The target is the zinc-dependent sulfurtransferase SufU.

Target sequence: MNDLRDLYQEVLLDHSKRPRNFGVLADADHQAVGHNPLCGDKVVVYLRMDGDRIADIRFQGQGCAVSQASASMMTESVKGKTRAEAEALFKRFHELLTGTAGPETVSELGKLAIFAGVRKYPVRVKCATLAWHTLHAALARKAETVSTE

Starting binder sequence: SEEEEELLEFYRFLAIFKALRKEDGLSREKLERYIAKLIRFAARSPLRREMVKRMYRFFREMGDEEVLRTFVRLMEEREGISREELERIAEED

The two are predicted to dock like this:
């Protein structure tokens, strides 16, 4: 059944070629770098927090289409969310990639459900999750900023 | 099972389609292509009738007249199923 896979690839290619929220965020107050040592993918995530909410987010990086598209869609999905909401969304995304996501999780993921087929390819799963792990690290970086003082 | 995997794939596509339409505002050309792909997927499935029923109900619930009109037109053109037959299928348990 290849008809639906072509649509998923179109969406993935759109986000990899025209990534949303791409670039440096000059007023970022949190950031982190993620690196996939197996394929050399690199992602930098920049956050501007307003209290517990992600007021703005951007990313830079280089890597395969899967990692770039995942980063692009991650930034769209978490902008305006609280830390808890972003972490919950990452949990749902992980369920999708491990094959444990049911219909309700799929509905909550929206466009992110295009990554379901990646679960068959362990290397691609790492590409798809890199930006999300980097986001998790960036959300925690407030402690690192304090420690430099 | 294979049928359970097919249904899950079908539901994923519906969720993705709804999100794309709502968030990105799919062009008419993309709208037609995506609905046509979904119809073809259903047509090749042993669950075709169930999927057609679920598609019609889903598109009605979306409340998007262009989406529903496009689906009805493409079902008639590609599958030979009239609006009246879609209504009957949608009423089945």
């Amino acid at each position: 059944m290849n008809d639906l896979r072509d649509l998923y690839q179109e969406v993935l290619l759109d986000h990899s070629k025209r990534p949303r929220n791409f670039g440096v965020l000059a007023d970022a107050d949190h950031q982190a770098v993620g690196h996939n040592p197996l394929c050399g993918d690199k992602v930098v995530v920049y956050l501007r927090m307003d209290g517990d909410r992600i007021a703005d987010i951007r990313f830079q990086g280089q890597g395969c289409a899967v990692s770039q598209a995942s980063a692009s869609m991650m930034t769209e999905s978490v902008k305006g969310k609280t830390r808890a909401e972003a972490e919950a969304l990452f949990k749902r995304f992980h369920e999708l990639l491990t094959g444990t996501a049911g219909p309700e999780t799929v509905s909550e993921l929206g466009k992110l459900a295009i990554f379901a087929g990646v679960r068959k390819y362990p290397v691609r799963v790492k590409c798809a999750t890199l930006a999300w792990h980097t986001l998790h690290a960036a959300l925690a970086r407030k402690a690192e900023t304090v420690s430099t003082e | 099972s294979e049928e359970e995997e097919e249904l899950l794939e079908f539901y994923r596509f519906l969720a993705i389609f709804k999100a794309l339409r709502k968030e990105d505002g799919l062009s008419r050309e993309k709208l037609e292509r995506y609905i046509a792909k979904l119809i073809r997927f259903a047509a090749r499935s042993p669950l075709r009738r169930e999927m057609v029923k679920r598609m019609y109900r889903f598109f009605r619930e979306m409340g998007d007249e262009e989406v529903l009109r496009t689906f009805v037109r493409l079902m008639e053109e590609r599958e030979g199923i009239s609006r009246e037959e879609l209504e009957r299928i949608a009423e089945e348990d």

The structures here are models, so read every effect on binding as a prediction rather than a measurement.

## Step 1: Positions 16 and 18

What does I16V+K18R do in the binder's first helix? Predicted affinity rises. V16 keeps isoleucine's contacts with target Y8, A113 and I114 and adds L7. R18 hydrogen-bonds to target S107, where lysine had no steady partner. Either change could be responsible, and both enter the template, the best design so far.

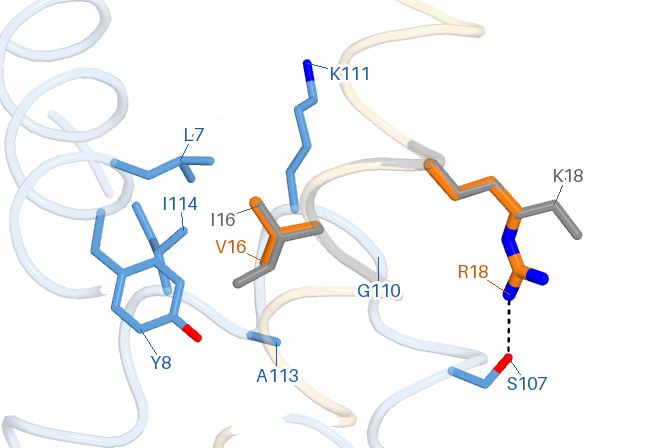
I16V+K18R near target L7, Y8, S107, A113 and I114, with old side chains gray, new ones orange and target residues blue. Only one of the repeated predictions is pictured each time, with dashes for its possible hydrogen bonds; a bond that most other predictions lack is treated as absent in the text.

## Step 2: Three polar replacements

How does the template respond to V16N+D24H+R44K, in the first helix, the following loop and the second helix? Computed binding goes down sharply. The model cannot place this binder reliably, so its contacts are unknown. Putting polar asparagine against greasy target L7 and I114 may be costly, as may disturbing the salt bridges from binder D24 and R44 to target K111 and D3.

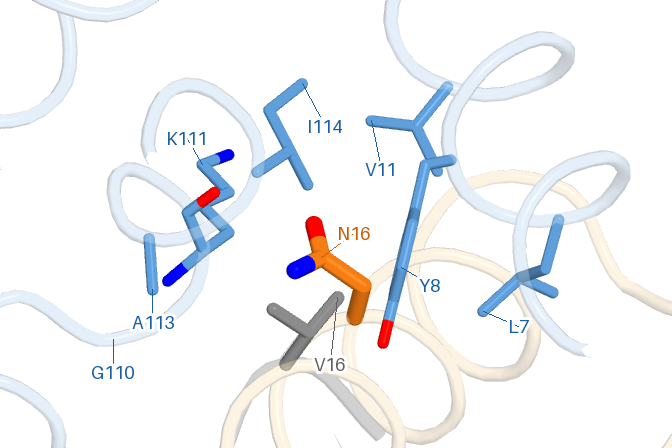
V16N with target L7, Y8, V11, A113 and I114.

## Step 3: Hydrophobic shapes

What about L8I+V16M+F41W, spanning the first two helices? It comes out behind in the prediction. M16 retains target Y8 and I114 but loses L7 and A113, suggesting that a compact, branched side chain fits better. W41 adds target D3 to its L4 contact, and binder position 8 still has no steady partner. Binder R18 also loses its hydrogen bond.

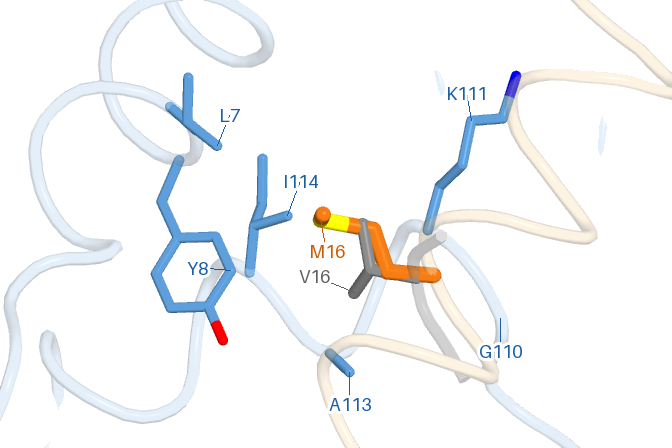
V16M beside target L7, Y8, A113 and I114.

## Step 4: Removing charges

What happens when E9Q+K37L neutralizes a charge on each of those helices? Predicted affinity falls. Q9, like the glutamate, only grazes target L4 and Y8. L37 trades lysine's salt bridge with target D6 for contact with D3. Leucine may be a poor match for these acidic neighbors, though the two changes cannot be separated.

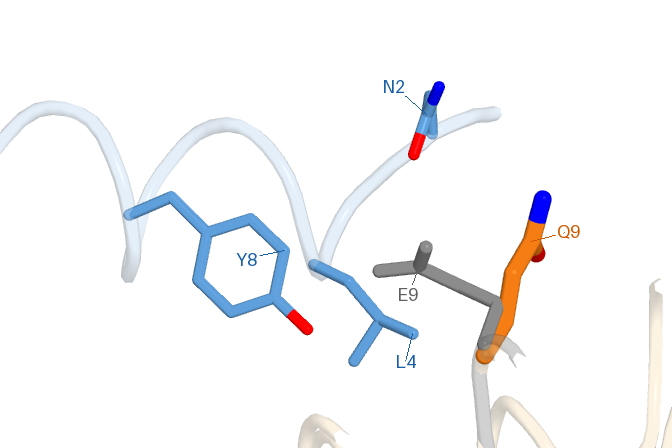
E9Q near target N2, L4 and Y8.

## Step 5: Valine and tyrosine

How does L8V+A19Y fare in the first helix? The calculation disfavors it. V8 finds target P103, while Y19 leaves G110, keeps K111, touches V11 and hydrogen-bonds to H15. However, binder R12 and A15 lose target V106, and V16 loses A113. The large ring may be unsettling the fit of its neighbors.

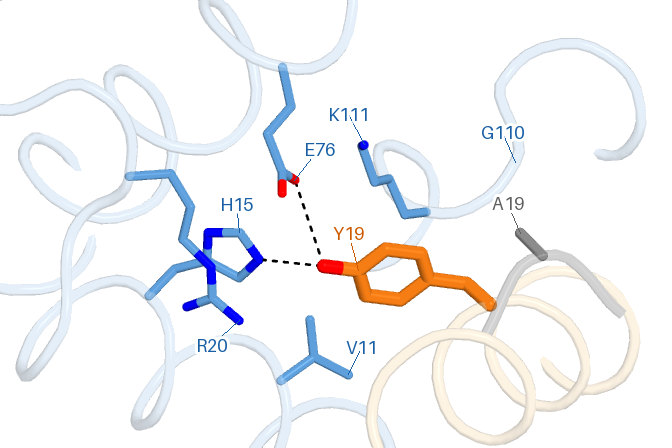
A19Y among target V11, H15, G110 and K111.

## Step 6: Two arginines

What follows from R12H+R44F, in the first and second helices? The binder is predicted to bind far more weakly. R12 lay against target V106, A113 and A116, whereas the shorter histidine reaches only V106. F44 cannot form a salt bridge with target D3, and binder R40 loses its own. Lost reach and lost charge pairing probably both matter.

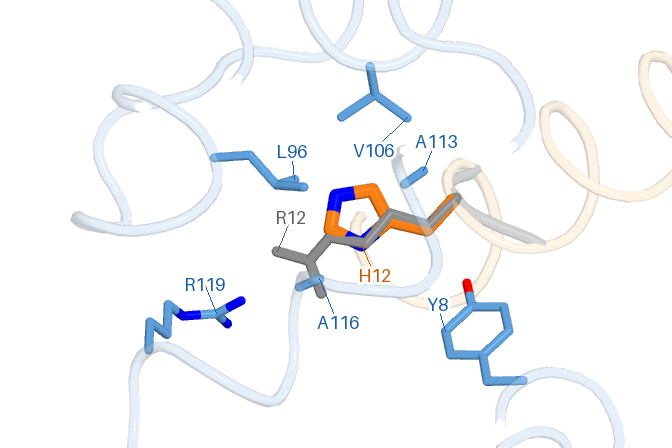
R12H with target V106, A113, A116 and R119.

## Step 7: Conservative swaps

Does R40K+F41Y in the second helix make a difference? Computed binding stays about level, and the template is retained. Y41 rests on target L4 as phenylalanine did. K40 gives up arginine's salt bridge with target D3, which therefore seems dispensable here, perhaps because binder R44 also pairs with D3.

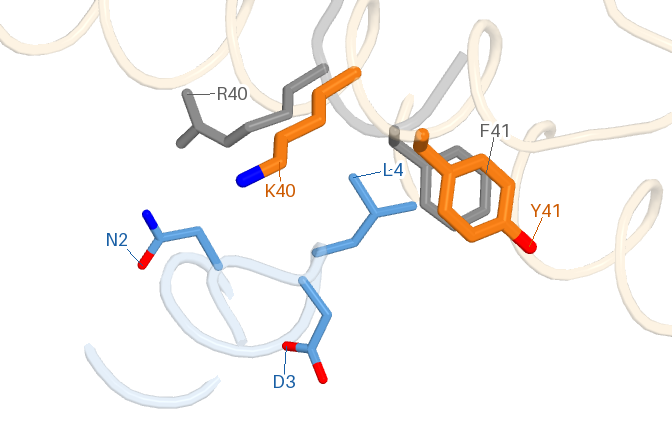
R40K+F41Y next to target N2, D3 and L4.

## Step 8: Two alanines

What if A15L+A19G enlarges one first-helix alanine and shrinks another? The design is disfavored by the calculation. L15 keeps target V106 and adds S107, but G19 loses the contacts with target G110 and K111. Glycine also tends to destabilize helices, which could outweigh anything the leucine offers.

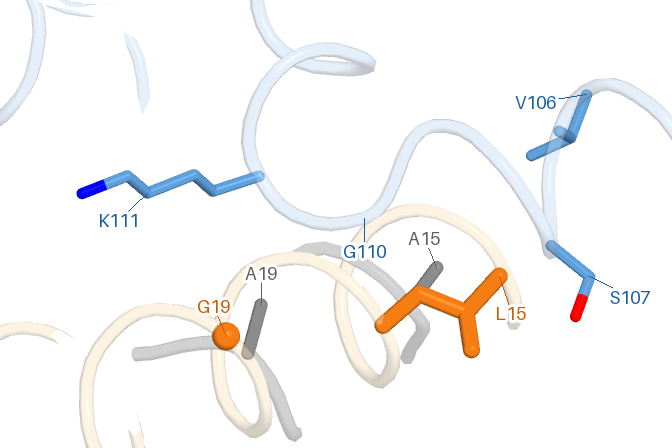
A15L+A19G facing target V106, S107, G110 and K111.

## Step 9: Two aromatics

What does L8W+R48Y bring to the first and third helices? It comes out ahead in the prediction, and both changes join the template. Leucine had no steady partner, but W8 spreads across target L96, V106, A116 and R119 and hydrogen-bonds to the A101 backbone. Binder R12 gains a hydrogen bond to the target A113 backbone. Position 48 stays out of steady contact, so the broad tryptophan ring is the likelier cause.

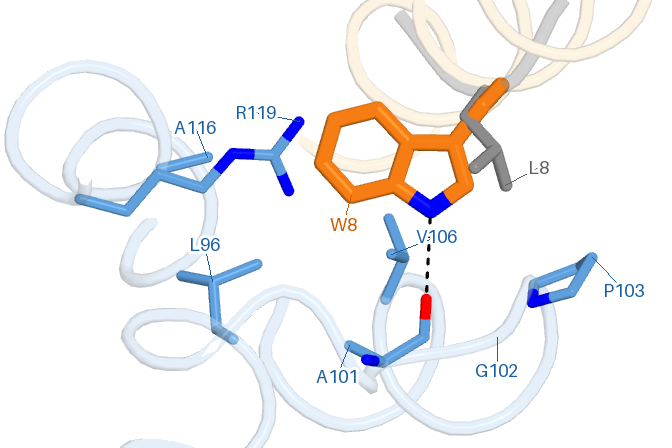
L8W among target L96, A101, V106, A116 and R119.

## Step 10: Smaller side chains

How does E9D+F41I, in the first two helices, compare? Predicted affinity falls steeply. E9 hydrogen-bonded to target Y8, and D9 does so only through backbone. I41 keeps target L4 and adds D3. Farther off, binder W8 shifts from target L96, A101 and A116 toward G102 and P103, and that displacement may explain the cost.

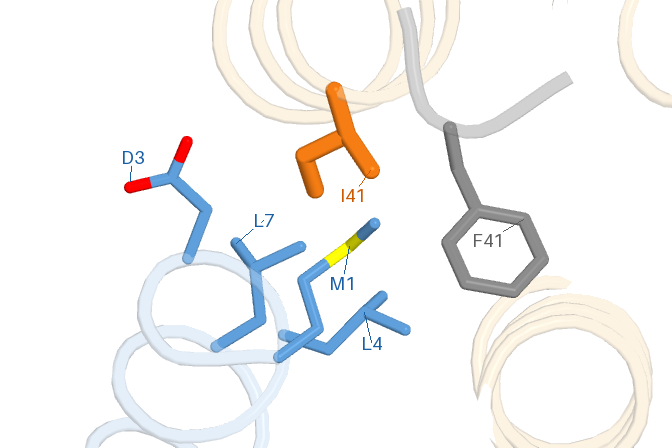
F41I beside target D3, L4 and L7.

## Step 11: Around the loop

What comes of L20Y+D24E+K37A, in the first helix, loop and second helix? Computed binding goes up, and the template takes all three. Y20 keeps target V11 and K111, trades L7 for E10 and hydrogen-bonds to D14, so a ring with a hydroxyl seems to suit this partly charged surface. Position 24 loses its salt bridge with target K111 but also escapes the like-charged E76. A37 touches target D3 instead of pairing with D6, so that salt bridge is evidently not essential. No single change can be credited.

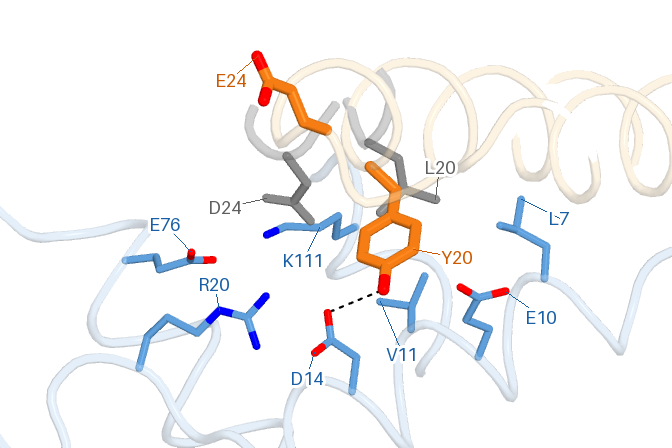
L20Y+D24E near target E10, V11, D14, E76 and K111.

## Step 12: A charge reversal and a ring

What is the effect of E23K+Y34W, in the first and second helices? The design comes out far behind in the prediction. E23 formed salt bridges with target R20 and K111, despite the nearby acids D14 and E76, while K23 only brushes E76 and K111. W34 keeps target L7 and gains V11, but loses D6 and tyrosine's hydrogen bond to E10. Binder Y20 also lets go of target E10 and D14.

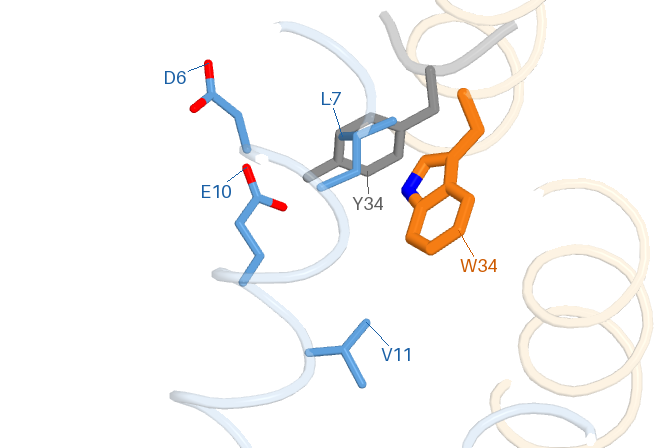
Y34W with target D6, L7, E10 and V11.

## Step 13: Positions 15 and 18

What does A15V+R18N do in the first helix? Computed binding drops heavily. V15 adds target S107 and G110 to its V106 contact, but the short N18 loses arginine's hydrogen bond to S107. Binder W8 again slides toward target P103. As in step 8, extra bulk at position 15 may crowd a close fit.

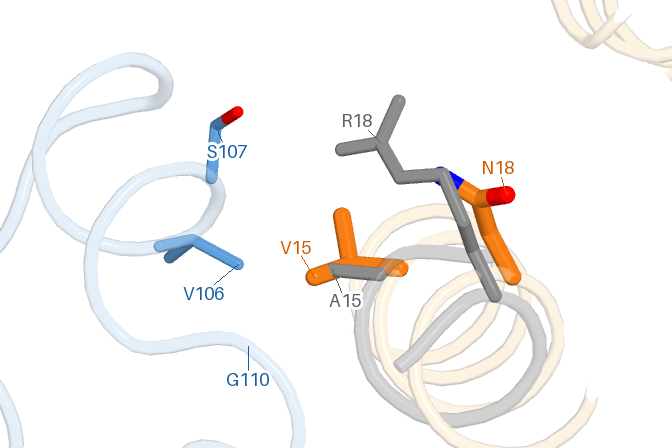
A15V+R18N facing target V106, S107 and G110.

## Step 14: Positions 30 and 34

How does the second helix take K30H+Y34W? The calculation strongly disfavors it. H30 loses lysine's salt bridge with target E10, and W34 again forfeits the hydrogen bond to that residue. Binder R33 pairs with E10 instead, apparently without compensating. Y34W is common to two large losses, which makes it suspect, although it is never tested alone.

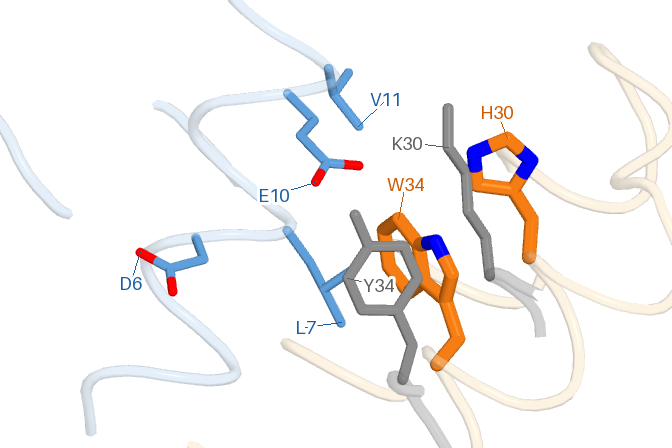
K30H+Y34W near target D6, L7, E10 and V11.

## Step 15: Positions 9, 40 and 41

What about E9G+R40Y+F41L, across the first two helices? Predicted affinity falls a long way. G9 loses target L4 and the hydrogen bond to Y8, Y40 loses the salt bridge with target D3, and L41 only skims L4. Binder W8 also parts from target L96, A101 and A116. Since step 7 tolerated losing that salt bridge, positions 9 and 41 are the likelier causes.

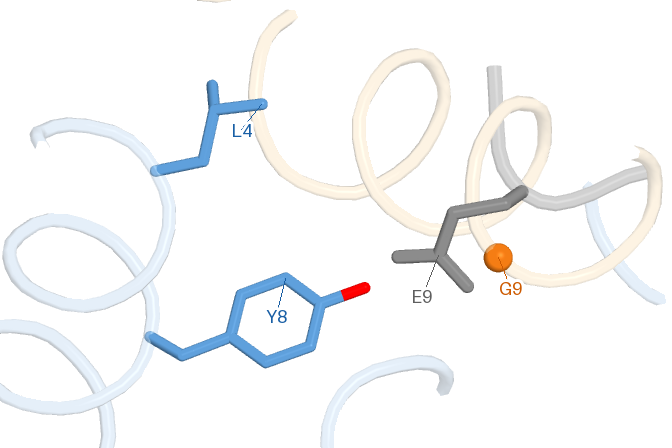
E9G beside target L4 and Y8.

## What SufU wants from a binder

The best design is the template from step 11, carrying L8W+I16V+K18R+L20Y+D24E+K37A+R48Y. It is predicted to bind far more tightly than the start, with a confidently modeled interface.

Final binder sequence: SEEEEELWEFYRFLAVFRAYRKEEGLSREKLERYIAALIRFAARSPLYREMVKRMYRFFREMGDEEVLRTFVRLMEEREGISREELERIAEED

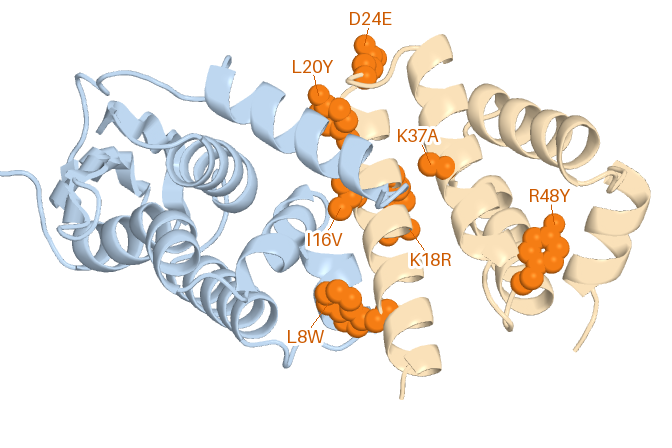
The final complex, with the target pale blue, the binder pale orange and side chains that differ from the start as orange spheres.

The predictions favor a first helix with tryptophan at position 8, against target L96, V106 and A116, and arginine at 12, reaching the backbone of target A113 and I114. Binder F13 and a compact hydrophobe at 16 cover target L7 and Y8, with alanines at 15 and 19 alongside. Around these, the favored binder residues have polar partners on the target: E9 with Y8, R18 with S107, Y20 with D14, and E23 with R20 and K111.

In the second helix, the predictions favor K30 and Y34 for target E10, phenylalanine or tyrosine at 41 for target L4, and a positive side chain such as R44 for target D3.

Most of these preferences are inferred from combined changes. They argue against bulk at binder positions 15 and 19, glycine at 9 or 19, a polar or long side chain at 16, shorter ones at 12 and 18, positive charge at 23, tryptophan at 34, and anything that displaces W8.